Scientist: The residue that stands out at this site is a lysine, next to last in the target chain, whose backbone pairs with a nanobody loop. The target is a HicA family toxin from a Bacillales type II toxin-antitoxin system.

Target sequence: MGKVLKWRQVLKELRKNGFHPDPNHKKTDGSHNVWVHKETGRKVTVAPHHLGDDVPKGTLKSIERQSGLKF

Starting nanobody: QVQLVESGGGLVQAGDSLRLSCAASGRTSSIMRMAWFRQAPGKEREFVAAIGWYNGSTYYADSVRGRFTISKDNAKNTVNLRMNSLKSEDTAIYYCAASNYIRVGGPIQASDFSYWGQGTQVTVSS

Here is the predicted structure of the unmutated complex.
């Protein structure tokens, strides 16, 4: 029912709005599952295995709540 | 809560320039987007320009594109609207607005903005 977005699209919009990988939440494999907005301290949990993958609807709703973006 | 105060309105001649300012105070860290809207007598409020609070991305109504410039002042919670080549059609009350979110895609709508200033009158005479 809702829009299907790729991780590339969602991460691009997050970065455009001041979110970047949180250096303090780097996983042991070097990946980042938490992005942070420096000025507000907002944190967003992301799970991009591949940038071309679809973002599940529940995950997108969680990102919207955490980030202040509405897709 | 966010408070917005506009300034810089006035009476000018067609062809002149004018700069409006909007100072934001309160919980400004929650702001995601600022915009200017305007309302002429007998007309509905219309979108003029918007800027992403953090990313600086700008958006303009077609009627002002190329003549108006929206910008955010560095290290300040102030958004400016520089209006060049003013026309009588630009006469309106100009309102500053702020939103705690950004709707990705779709038109910028007044209903997306929760905080509004009192407005400042701009009058352009021929």

Numbering is sequential along each chain. How do they meet?

Colleague: Every structure and outcome here is a computed prediction, with no measurement behind it. That lysine is K70. In the binder's CDR3, I102 hydrogen-bonds backbone to backbone with target G68 and K70, and V104 does so with K70. Binder Y101 rests against target G68 and K70, and V104 against E13, K70 and F71. In CDR2, Y54 lies on target H37, E39 and T40, while N55 touches N17 and hydrogen-bonds to the K16 backbone.

Scientist: Taking the start as the current lead, what affinity change is expected for N55K/V104L?

Colleague: None to speak of. In CDR2, K55 loses the hydrogen bond and only grazes the target. In CDR3, L104 keeps valine's contacts and adds target L69. A loss and a gain may cancel, but the pair cannot be separated. The current lead stays.

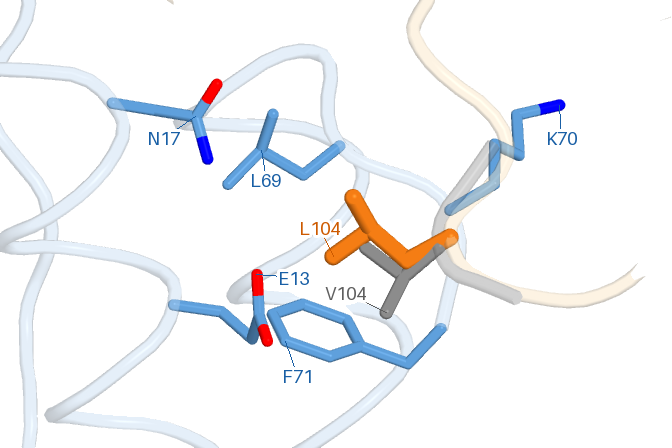
V104L beside target E13, L69, K70 and F71, with the old side chain gray, the new one orange and target residues blue. Each close-up shows one of several predicted models, with close polar atoms joined by dashes; some don't hold up in repeat predictions, and the text doesn't count them.

Scientist: How would you describe the impact of Y54W/Y101K on binding?

Colleague: Negative, most likely. The candidate has no dependable pose, so its contacts are unknown. Replacing the binder's ring beside target K70 with another positive charge could be unfavorable, but either substitution might be responsible.

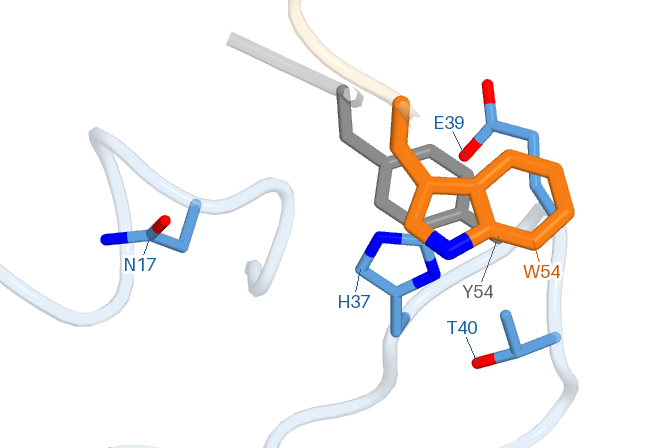
Y54W near target N17, H37, E39 and T40.

Scientist: Would M32T make a stronger or weaker binder?

Colleague: Weaker, by prediction. Binder M32, in CDR1, only brushes target N17, S67, G68 and L69, yet with threonine the placement becomes uncertain. Such light contacts explain little; perhaps methionine supports the neighboring loops.

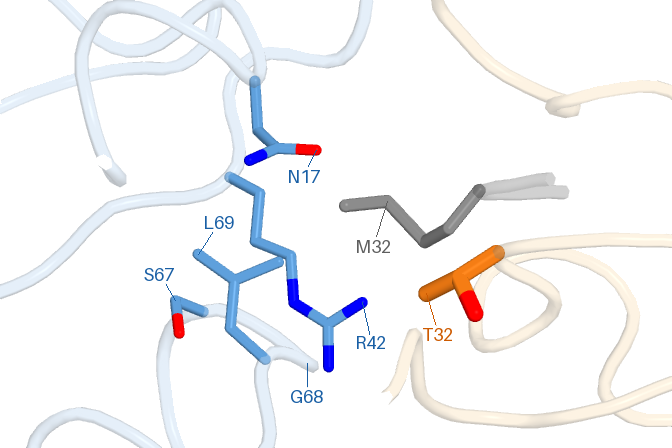
M32T near target N17, S67, G68 and L69.

Scientist: Would I102D strengthen the grip on the target?

Colleague: No, it is predicted to weaken it, and no reliable pose emerges. Binder position 102 pairs with the backbone of target G68 and K70. Aspartate could in principle make the same bonds, so I suspect the cost is taking a charge out of water there.

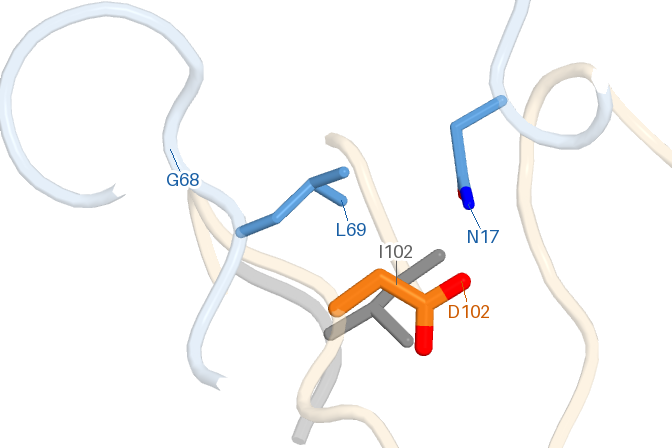
I102D near target N17, G68 and L69.

Scientist: What affinity change is expected for Y54S/I102W?

Colleague: A decrease, with the binding mode unresolved. Serine removes the binder's ring from target H37, E39 and T40, while tryptophan adds bulk at the backbone pairing. Either could do the damage.

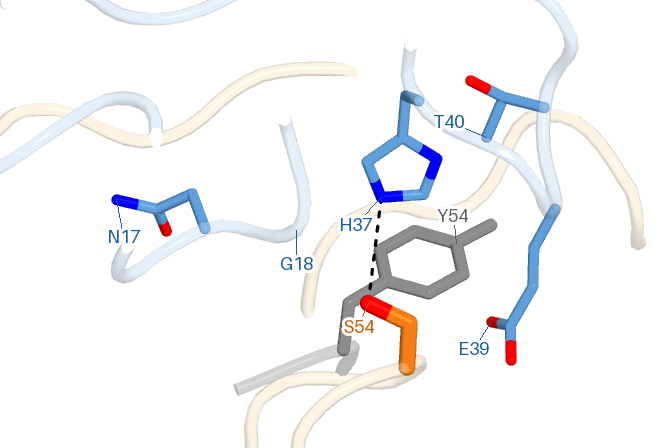
Y54S near target H37, E39 and T40.

Scientist: What impact would Y54W/I102Y have?

Colleague: Strongly positive, most likely. Binder W54 keeps target H37, E39 and T40, and its broader ring also reaches N17. Binder Y102 preserves the backbone bonds and adds packing against target L69, although V104 stops packing on K70. Both rings plausibly cover more surface, but neither can take the credit alone. This becomes the current lead, with both substitutions carried forward.

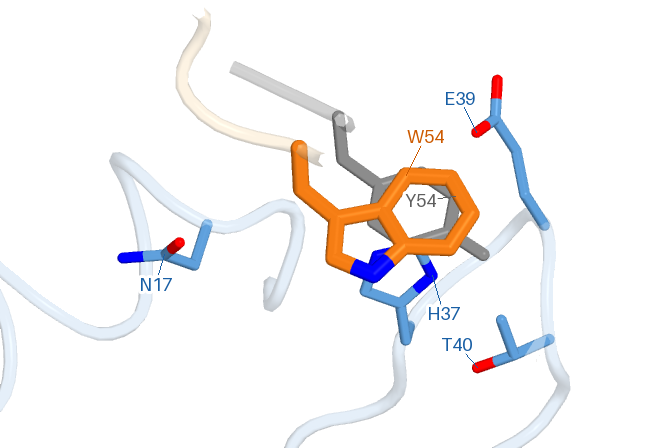
Y54W beside target N17, H37, E39 and T40.

Scientist: With Y101G, is the binder stronger or weaker?

Colleague: Much weaker in the prediction, with no settled pose. Binder Y101 lies against target K70, whose long hydrocarbon stem suits a ring. Glycine removes that surface and may also loosen CDR3.

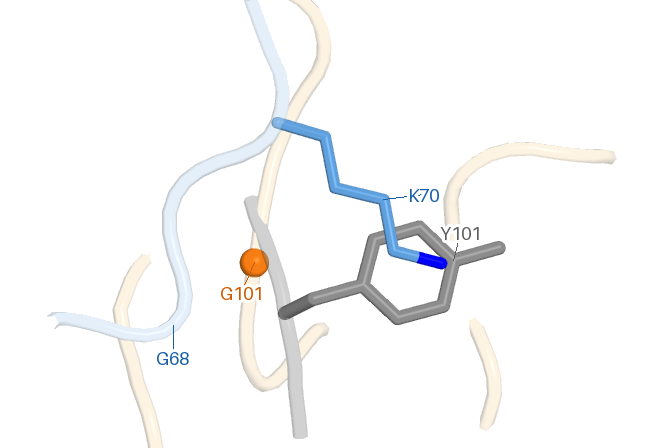
Y101G near target G68 and K70.

Scientist: Would N55H/Y101W tighten the grip?

Colleague: No, the modelled grip weakens greatly. In the current lead, N55 touches target K16 and N17 and hydrogen-bonds to N17, while Y101 rests on K70. Both replacements are bulkier and may fit poorly, but without a trustworthy pose I cannot say which matters.

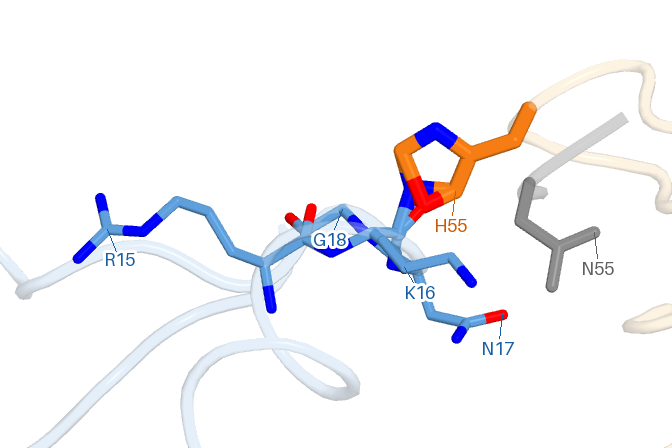
N55H near target K16, N17 and G18.

Scientist: What is the expected affinity change for G105F?

Colleague: An increase. This CDR3 glycine has no steady contact, whereas phenylalanine reaches target K3, L5 and F71, a patch formed by both ends of the chain. Leucine, phenylalanine and a lysine stem are natural partners for a nonpolar ring, though replacing glycine may also steady the loop. The current lead now includes F105.

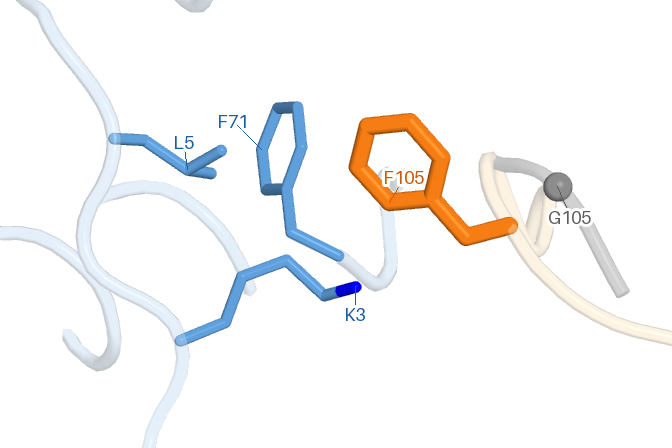
G105F beside target K3, L5 and F71.

Scientist: How does Y102L affect binding?

Colleague: Negatively, most likely. Binder L102 keeps the backbone bonds but loses target L69, which V104 picks up. Farther away, binder S29 in CDR1 loses target T40, W54 loses N17, and N55 loses K16. I infer that tyrosine helps seat the other loops too.

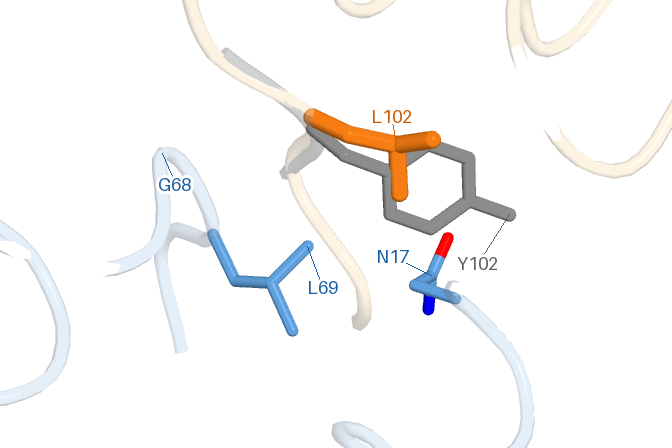
Y102L near target N17, G68 and L69.

Scientist: Would you call Y101N stronger or weaker?

Colleague: Weaker, as computed. Binder Y101 covers target G68 and K70 in the current lead, while asparagine retains only K70. Binder M32 gains target L69, but that apparently cannot make up for the missing ring.

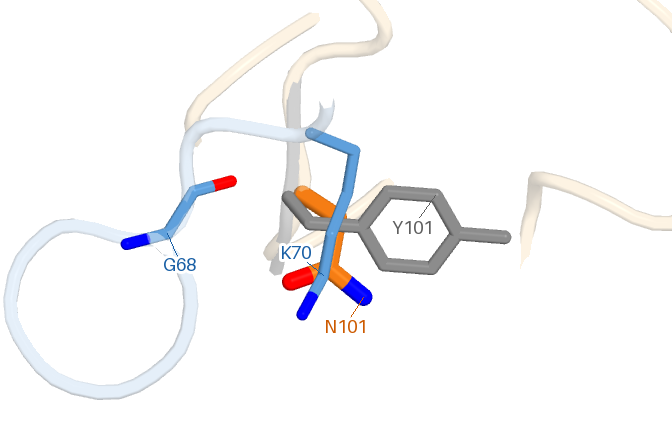
Y101N beside target G68 and K70.

Scientist: Would Y102S strengthen the hold?

Colleague: No, it is predicted to weaken it sharply. The backbone bonds survive, but packing on target L69 goes, along with the same CDR1 and CDR2 contacts that leucine loses. Binder R103 also comes close to target K70, putting like charges together. Backbone pairing alone seems insufficient.

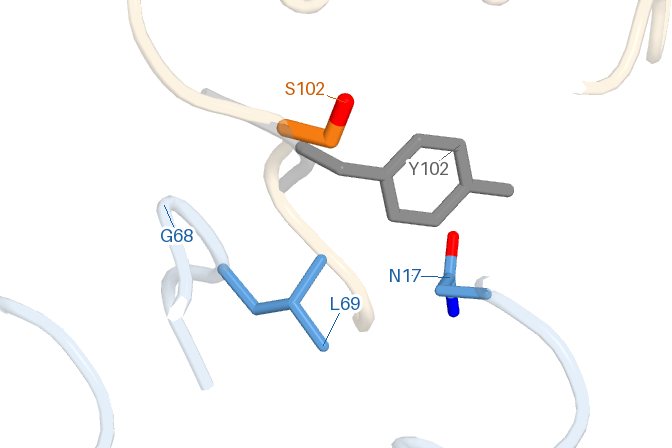
Y102S near target N17, G68 and L69.

Scientist: What affinity change do you expect from W54V?

Colleague: A large decrease. Binder V54 still touches target H37 and T40, but misses N17 and E39. Binder N55 loses target K16 and N17, and S29 loses T40. In CDR3, V104 gains target L69 and F105 gains E13, suggesting that the binder shifts without a broad ring to support CDR2.

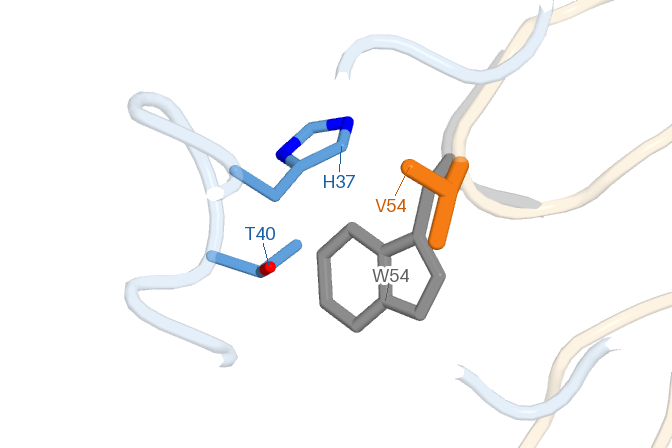
W54V near target H37 and T40, with the old binder laid onto the new pose.

Scientist: What is the impact of Y101F/F105L?

Colleague: Strongly negative, most likely. Without the hydroxyl, binder F101 keeps target K70 but loses G68. Binder L105 stays on target L5 and F71, trading K3 for E13. As with Y102L, binder V104 gains L69 while S29, W54 and N55 lose contacts. Both substitutions look conservative, and the blame cannot be divided between them.

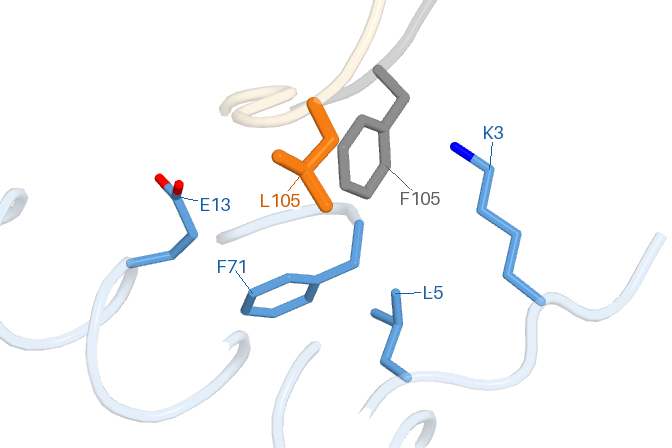
F105L beside target K3, L5, E13 and F71.

Scientist: Is the Y101H/R103Y candidate stronger or weaker?

Colleague: Weaker, according to the prediction. In CDR3, Y103 packs against target K70, which arginine only skims, but H101 keeps K70 and loses G68. That echoes asparagine and phenylalanine at binder position 101, although the loss of arginine may contribute too.

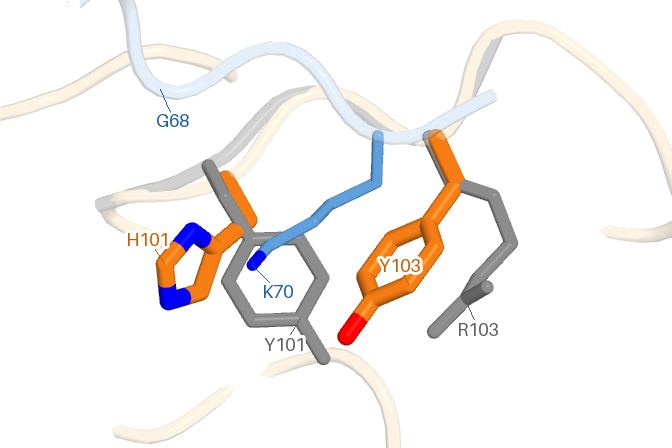
Y101H/R103Y beside target G68 and K70.

Scientist: Would F105A strengthen the grip?

Colleague: No, predicted binding stays roughly where it is, and the current lead keeps F105. Alanine gives up the packing on target K3, L5 and F71, so contacts do not explain this result. Perhaps the benefit of G105F comes largely from removing a flexible glycine, which alanine also does.

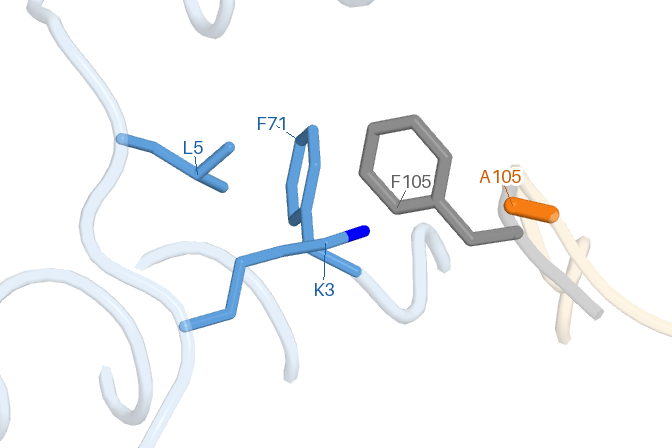
F105A near target K3, L5 and F71.

Scientist: What affinity change is expected for N55Q/V104F?

Colleague: A large decrease, with no convincing pose. Glutamine lengthens the binder side chain beside target K16 and N17. Phenylalanine enlarges the one that sits against E13 and F71 while pairing with the K70 backbone. Crowding at either place is plausible.

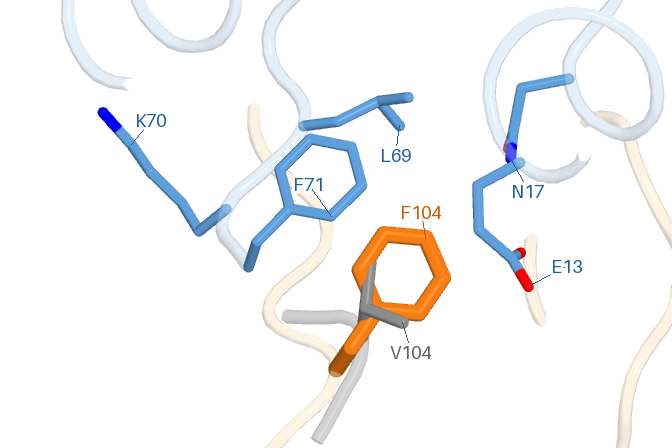
V104F near target E13, L69, K70 and F71.

Scientist: How would you describe the impact of V104D?

Colleague: Very negative, most likely, and the binder has no assured placement. Aspartate would put a negative charge beside target E13 and against the nonpolar ring of F71. Repulsion and lost packing are reasonable explanations, consistent with leucine being tolerated here alongside N55K.

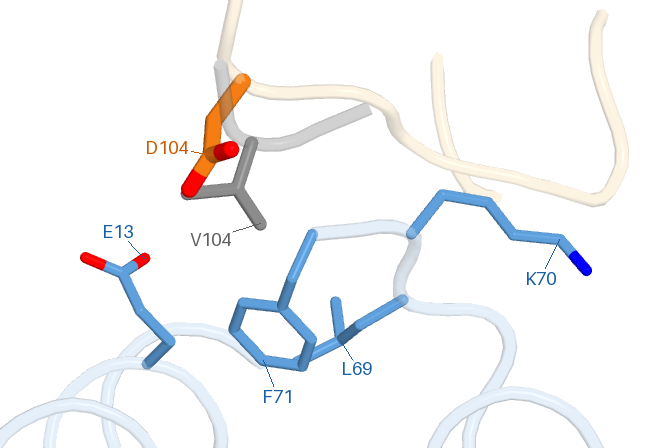
V104D near target E13, K70 and F71, with the variant laid onto the earlier design's pose.

Scientist: Would R103G leave a stronger or weaker binder?

Colleague: A much weaker one, by prediction, with its pose undetermined. Binder R103 hardly meets target K70, so direct contact cannot account for that. It does sit between Y102 and V104, which make the backbone bonds, and glycine may leave that stretch too flexible.

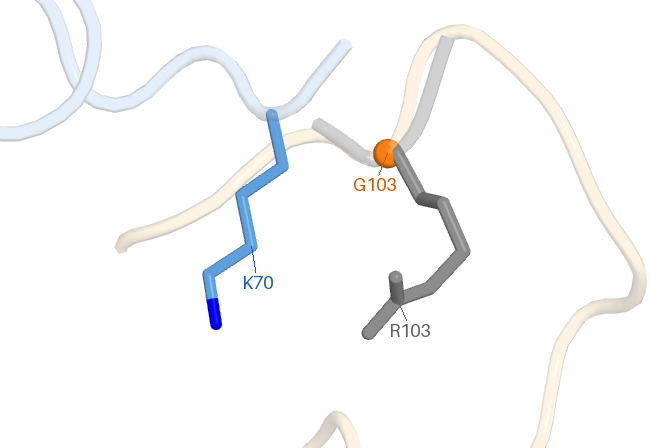
R103G near target K70.

Scientist: Which design is best overall?

Colleague: The current lead, carrying Y54W/I102Y/G105F. It is predicted to bind far better than the start, with moderate confidence in the modelled interface.

Final sequence: QVQLVESGGGLVQAGDSLRLSCAASGRTSSIMRMAWFRQAPGKEREFVAAIGWWNGSTYYADSVRGRFTISKDNAKNTVNLRMNSLKSEDTAIYYCAASNYYRVFGPIQASDFSYWGQGTQVTVSS

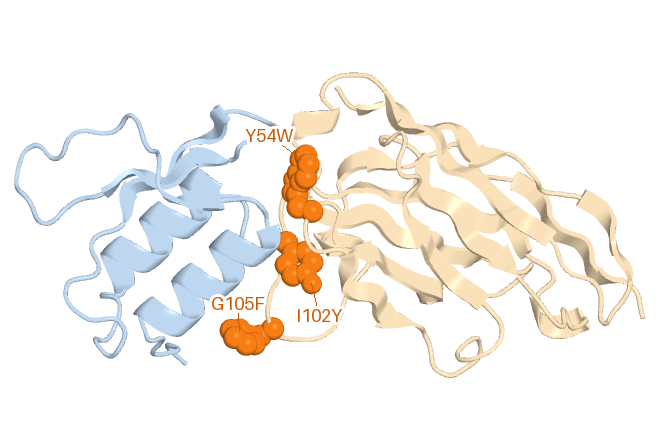
The whole final complex, with the target pale blue, the binder pale orange and side chains that differ from the start as orange spheres.

Scientist: So what does this target want from a binder?

Colleague: The predictions favor a CDR3 that pairs with the backbone of target G68 and K70 through binder positions 102 and 104. They favor tyrosine at 101, over target G68 and K70; tyrosine at 102, against L69; and a modest aliphatic side chain at 104, against E13 and F71. Position 105 accepts phenylalanine or alanine about equally.

In CDR2, they favor a broad ring at 54, with tryptophan spanning target N17, H37, E39 and T40. Asparagine remains the default at 55, although its alternatives appear only in paired substitutions. Binder M32 and R103 are worth keeping despite their light contacts.

They argue against aspartate at binder positions 102 or 104, glycine at 101 or 103, and small side chains in place of the rings at 54, 101 and 102.